# Fitting a minibinder to a DUF6922 protein

The starting design is an 89-residue helical minibinder that lays its second and third helices against a DUF6922 domain-containing protein from Bacillota. All structures and binding effects here are model predictions, not experimental findings.

Target sequence: MLHDKYIPEIFKPFFWDVDIKTIDLEFNRIYVIERLLNHGDHRTLRWLFSIYSLGDIREAVCVGRNFSLKTARYWQHFFHLSEGGCGVLELGDL

Starting binder: MSNKELIEIFMEILEEPEFGKSEEVREDKNFFRYLFKILLKGIKNIKSEKLREEIILHFLEKLFGDEEKAEKFLEKLKKKAYLREKERQ

Predicted complex (target, then binder):
Amino acid sequence: MLHDKYIPEIFKPFFWDVDIKTIDLEFNRIYVIERLLNHGDHRTLRWLFSIYSLGDIREAVCVGRNFSLKTARYWQHFFHLSEGGCGVLELGDL
Amino acid sequence: MSNKELIEIFMEILEEPEFGKSEEVREDKNFFRYLFKILLKGIKNIKSEKLREEIILHFLEKLFGDEEKAEKFLEKLKKKAYLREKERQ
């Protein structure tokens, strides 16, 4: 549950076009995930993976429309999506 | 070379002073290991070694936020992998 959670202030530069206090982490989850997968670094990625499931993040890669081609290709390979399109593939536990 | 061995080498390089001294890298090394493992699974069936290296380099660039550091890391990863393969002979 995302009760009382907001985008951390240290990540404000990644959301340059909005007031981060207005972003609802559940309702706006695709927007948040896309933004940080596109522009983020290891700190934002750690946070992103701590609050969203791998399934949610993989879904955002599949349905997102605001990725650069290079970023989309990278995350599609990361989630093993390039061969099967946007099918549901769970990452195995290791 | 197996993905397990590549992950071991990745973690060895992260322990080196040039790459592992930042507080954030030190605190996040298990997360970096997790991400690298996922990456290796995602590129497992790519035939082109050049393409696999390009994808790994891009991963390292996002990980460190520093293209020079990413290139140095990749070079060390390849060198250590080569030396481990040579020891098997």

From helix 2, the binder's F31, L35, I38 and L39 cover a hydrophobic patch formed by target L45, F49, L54 and F78, while D28 makes a salt bridge with target R46. From helix 3, H58, F59 and K62 gather around target Y74. Each mutant is built on and compared with the template, the best binder so far.

## Helix 3 and the end of helix 2

What does H58Y+L63I+L83E do to the starting design?

Result: It scores above the start and becomes the template. Y58 keeps the histidine's packing against target K70 and Y74 and adds a hydrogen bond to target T71. Binder L39 and I55 now reach that same Y74. Position 63 only grazes target H42 either way, and 83 has no lasting contact, though this mutant alone cannot apportion credit.

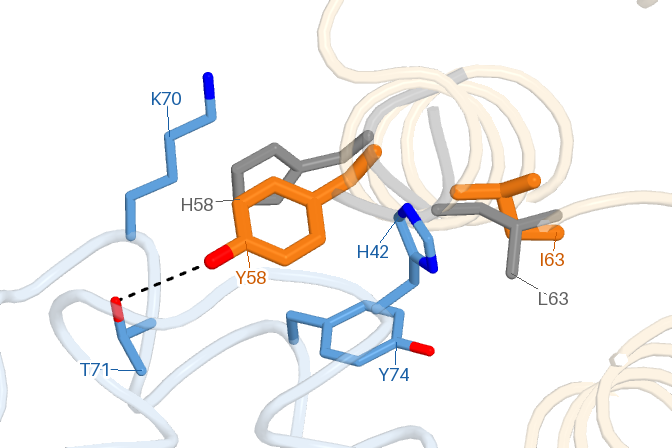
H58Y and L63I near target H42, K70, T71 and Y74, with old side chains gray, new ones orange and target residues blue. The close-ups each come from a single predicted structure, whose polar contacts are dashed; a bond that most other predictions lack is treated as absent in the text.

How does G42W fare in helix 2?

Result: The mutation is predicted to destabilize the complex. The glycine's backbone hydrogen-bonds to target H80, whereas the tryptophan lies against target L37, G40, D41, H42 and L45 in a different binding pose. The bulky ring probably fits the original arrangement poorly.

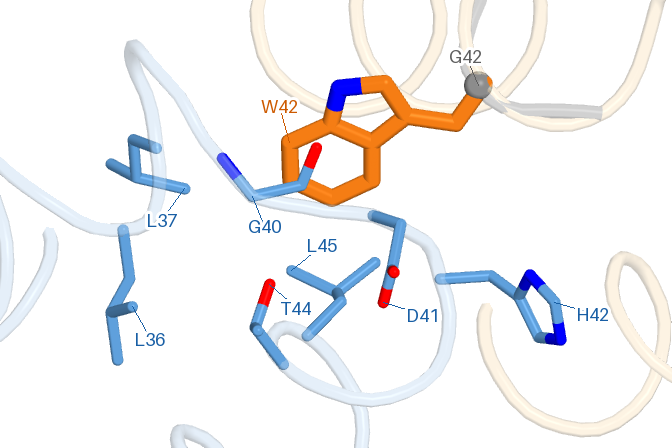
G42W near target L37, G40, H42 and L45, with the old binder laid onto the new pose.

What happens with the reversion Y58H?

Result: It scores below the template. Histidine retains target Y74 but loses K70 and the T71 hydrogen bond, and binder L39 also leaves Y74. This isolates the tyrosine as a contributor, plausibly through its longer reach.

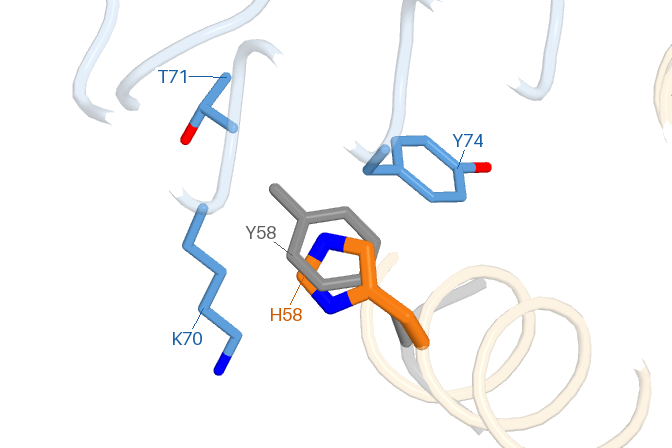
Y58H beside target K70, T71 and Y74.

What about G42N?

Result: Asparagine is predicted to stabilize the complex and is carried forward. The backbone bond to target H80 survives, while the new side chain rests against target F78 and H80 and hydrogen-bonds to the F78 backbone. A compact amide seems well suited to this helix end, where backbone groups are exposed.

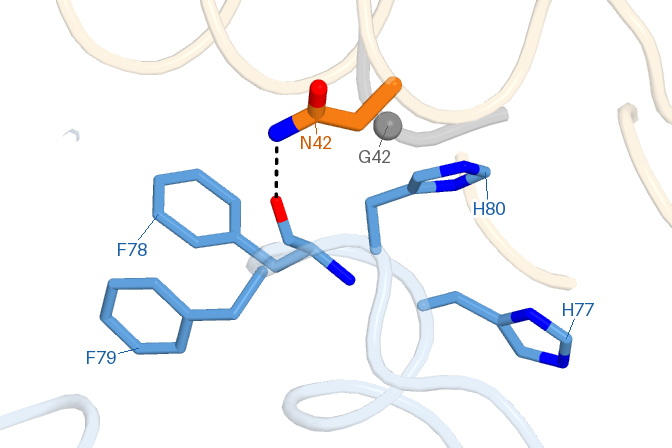
G42N beside target F78 and H80.

How does K62M compare on helix 3?

Result: This mutant scores above the template and replaces it. In the outgoing template, the lysine hydrogen-bonds to the backbone of target L37 and G40. Methionine instead settles against target Y74 and W75, and its flexible, uncharged chain probably makes a better partner for those rings.

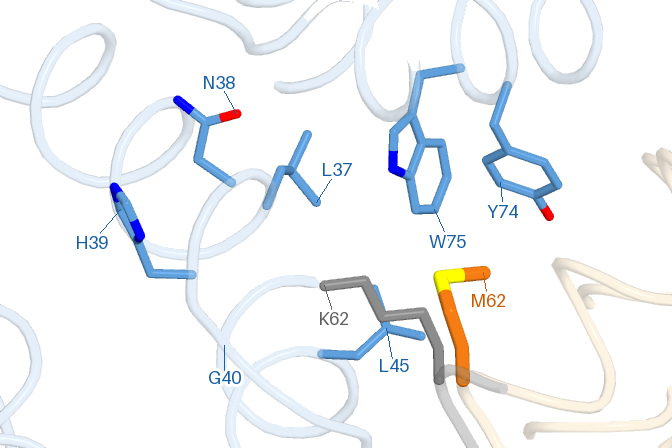
K62M among target L37, G40, Y74 and W75.

## The middle of helix 2 and its neighbors

What is the effect of F31E+Y34N+L35K?

Result: The combination is predicted to destabilize the complex severely. In the template, F31 lies against target L45, R46 and F49, L35 meets L45, F49 and F78, and Y34 skims F49 and L54. The mutant has no reliable pose. Placing two charges on this greasy patch is a likely cause.

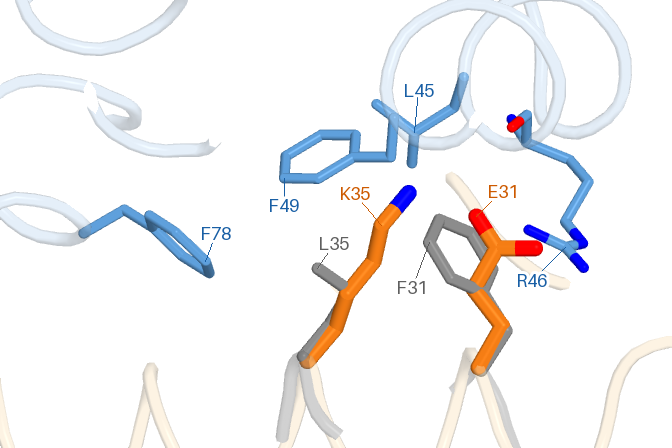
L35K and F31E near target L45, R46, F49 and F78, with the mutant laid onto the earlier design's pose.

Where does Y34K+M62K land?

Result: Far below the template. K62 gives up target Y74 and W75 and returns to its backbone partners, undoing an earlier gain. K34 loses the tyrosine's light touch on target F49 and L54, which may add to the cost.

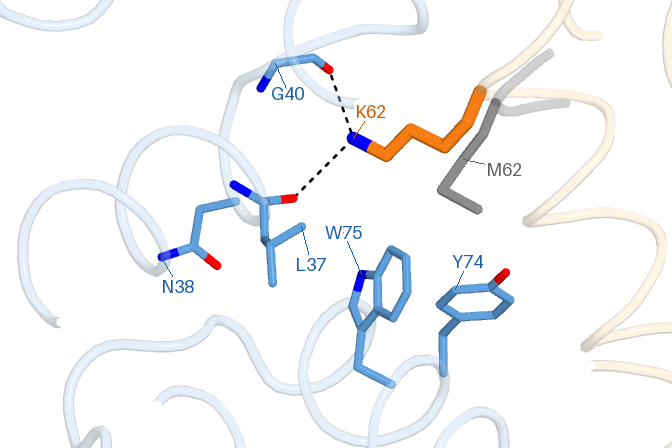
M62K among target L37, G40, Y74 and W75.

How about Y34E+I63V?

Result: A large predicted destabilization follows. E34 holds no contact, V63 grazes target H42 as isoleucine does, and binder E24 stops packing against H42. These small changes hardly explain the drop. Y34 may matter more than its contacts suggest, but it is never changed alone.

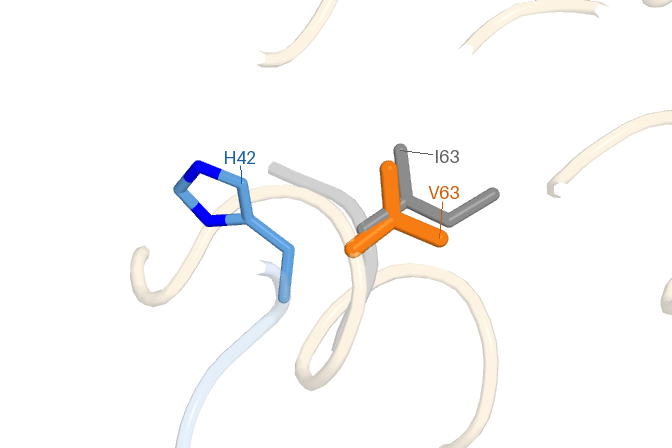
I63V near target H42.

What comes of F31M+I55V+I63L?

Result: It scores far below the template. All three remain hydrophobic, yet no dependable pose emerges. The mutant removes the F31 ring and shortens I55, which normally meets target Y74 and H77, so their effects cannot be separated.

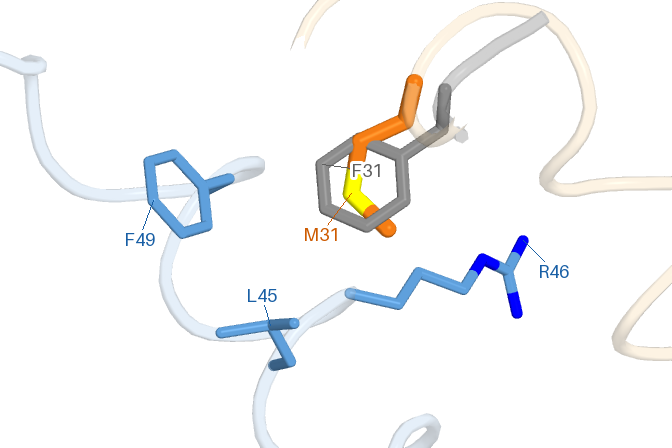
F31M beside target L45, R46 and F49.

What does F31H do by itself?

Result: This single mutation is predicted to destabilize the complex greatly. The pose becomes uncertain, so new contacts cannot be read. Histidine's smaller, polar ring is presumably a poor substitute against target L45, F49 and the stem of R46.

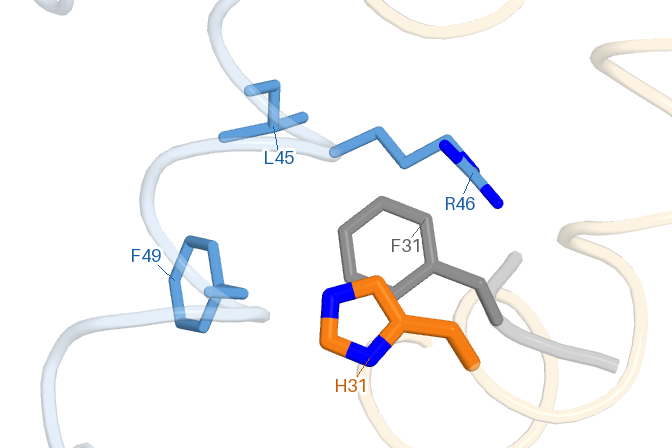
F31H beside target L45, R46 and F49.

And F31L+L35F+E61D?

Result: The score falls far below the template's. Phenylalanine and leucine trade places over the target's L45/F49 patch, while E61, which only brushes target K70, is shortened. No pose is convincing, hinting that the placement of hydrophobic bulk matters as well as its amount.

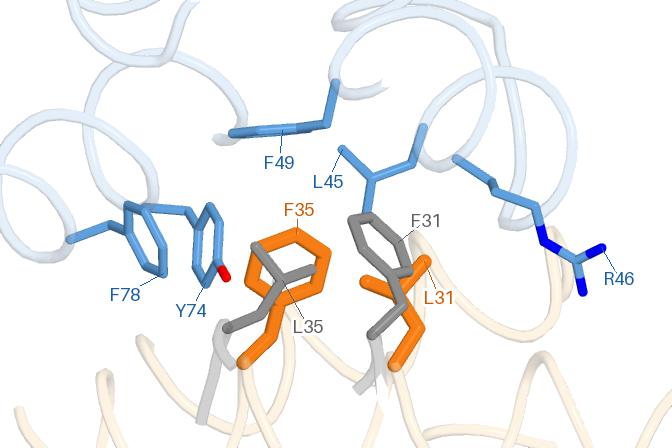
L35F and F31L near target L45, R46, F49 and F78.

How does F31Q perform?

Result: Glutamine is predicted to destabilize the complex sharply, and the binder has no trustworthy placement. Together with F31H, this suggests that the site between target L45, R46 and F49 needs phenylalanine's broad, nonpolar face.

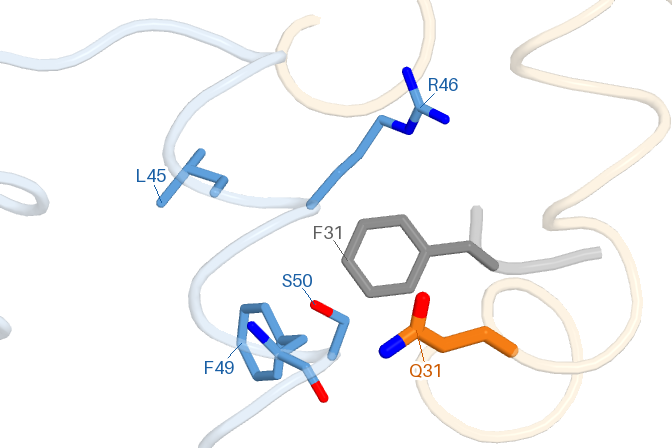
F31Q beside target L45, R46 and F49.

What happens with L35F+L39K+I43V?

Result: It scores well below the template, by a large margin and without a credible pose. Phenylalanine may crowd the space L35 fills, and lysine puts a charge where L39 meets target Y74 and F78. Binder I43 barely reaches target H77, making it a less obvious suspect.

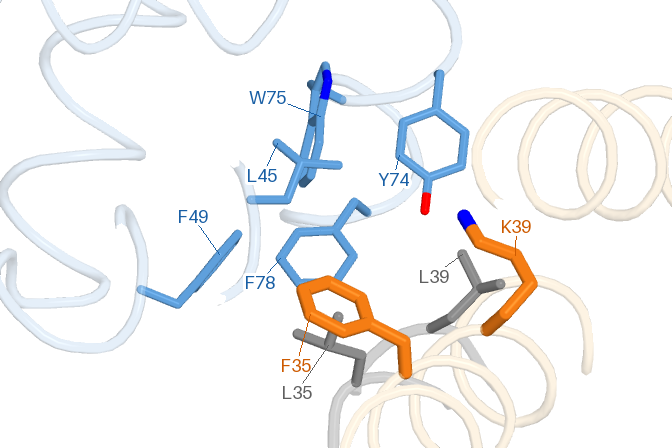
L35F and L39K near target L45, F49, Y74 and F78.

## Along helix 3

What does E61Y do at the rim?

Result: The model predicts a strong destabilization. Glutamate only brushes target K70, and tyrosine finds no steady partner. Losing a negative charge near that lysine could contribute, but the contacts do not account for so large a fall.

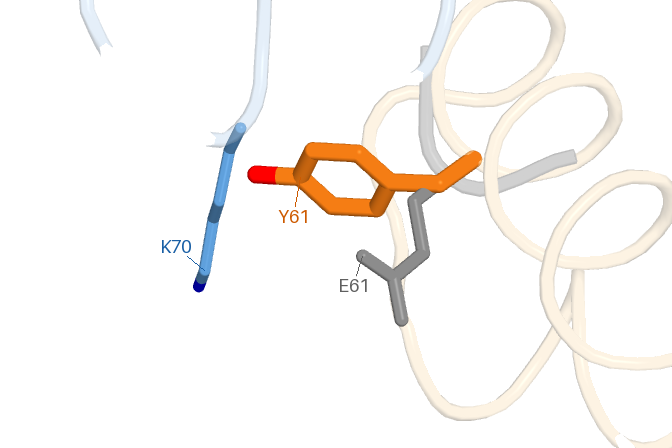
E61Y near target K70.

How does I55T+E61D compare?

Result: It scores about level with the template, which stays in place. T55 keeps target Y74 but loses H77, which binder I46 picks up. D61 makes no lasting contact but preserves the negative charge, a possible reason it is tolerated here when tyrosine is not.

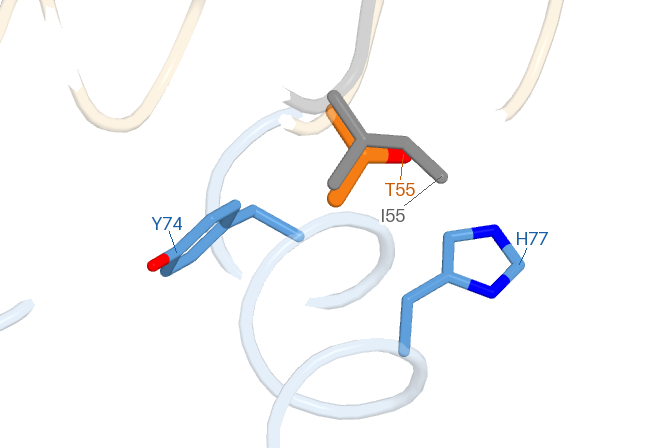
I55T beside target Y74 and H77.

What about F31G+Y58I?

Result: The pair is predicted to destabilize the complex heavily, leaving the pose unresolved. Glycine strips the side chain from the target's L45/F49 patch, and isoleucine replaces the ring lying on target K70 and Y74. Given the single mutations at both positions, either could hurt.

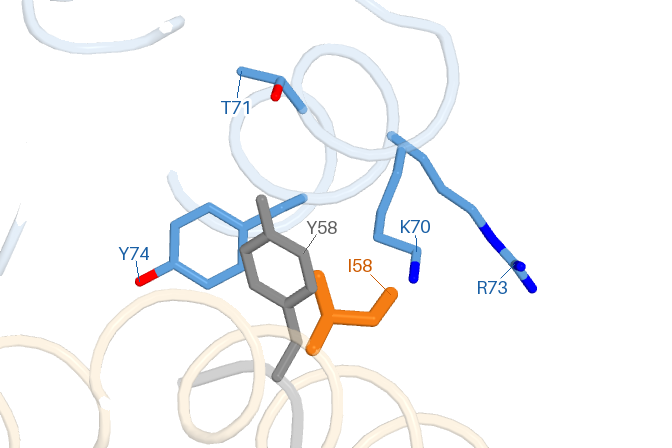
Y58I beside target K70, T71, R73 and Y74.

## Around the target's R46 and K70

What is the effect of D28L+N45S?

Result: The pair scores above the template and takes over. L28 gives up the salt bridge to target R46 but still lies against that residue and also reaches target H42. In the binder's loop, S45 makes a faint new contact with target H80. Broader packing at 28 may outweigh an exposed ion pair, although neither mutation is tested alone.

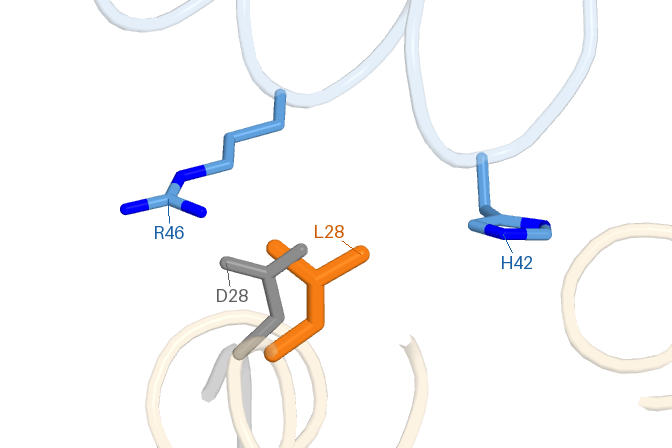
D28L beside target H42 and R46.

How does Y58F fare?

Result: Removing the hydroxyl is predicted to destabilize the complex. Both rings rest on target K70 and Y74. The earlier hydrogen bond to target T71 would be a tempting explanation, but it is not seen in this template, so the contacts leave the preference unexplained.

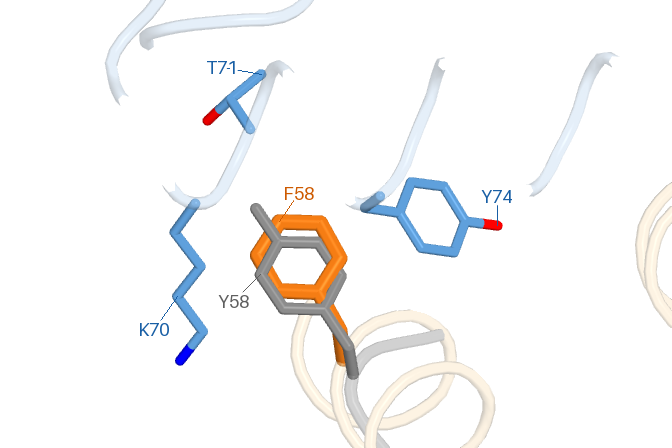
Y58F beside target K70, T71 and Y74.

What does L28Y+I55L bring?

Result: It is predicted to stabilize the complex and becomes the template. Y28 spans target H42, R43 and R46, taking over the R43 contact from binder E24, while binder E27 gains a salt bridge with R46. L55 keeps isoleucine's partners, target Y74 and H77. An aromatic ring suits histidine and arginine neighbors, but the gain belongs to the pair.

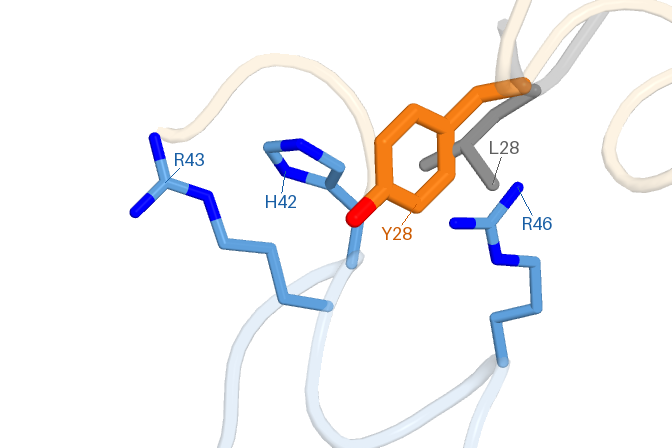
L28Y beside target H42, R43 and R46.

## The whole interface

That mutant is the overall best, scoring far above the start with a confidently predicted interface. It carries D28Y+G42N+N45S+I55L+H58Y+K62M+L63I+L83E.

Final binder: MSNKELIEIFMEILEEPEFGKSEEVREYKNFFRYLFKILLKNIKSIKSEKLREELILYFLEMIFGDEEKAEKFLEKLKKKAYEREKERQ

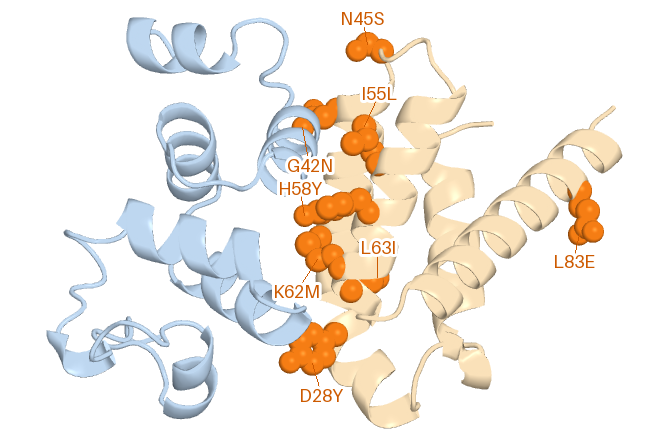
The final complex, with the target pale blue, the binder pale orange and side chains that differ from the start as orange spheres.

## What this target wants

The predictions favor a nonpolar face on helix 2, with F31 against target L45, R46 and F49, and L35, I38 and L39 extending the cover to target F78. On helix 3, they favor tyrosine at 58 and methionine at 62, joining F59 and L55 around target Y74.

At the edges, the favored choices are a small amide at 42 to meet the target's F78 backbone and, less certainly, tyrosine at 28 across the target's H42, R43 and R46, with binder E27 supplying the salt bridge.

The predictions argue against replacing F31, putting tryptophan at 42 or tyrosine at 61, and returning lysine to 62. Charges at 34, 35 or 39 and phenylalanine at 35 also look risky, though they appear only alongside other mutations.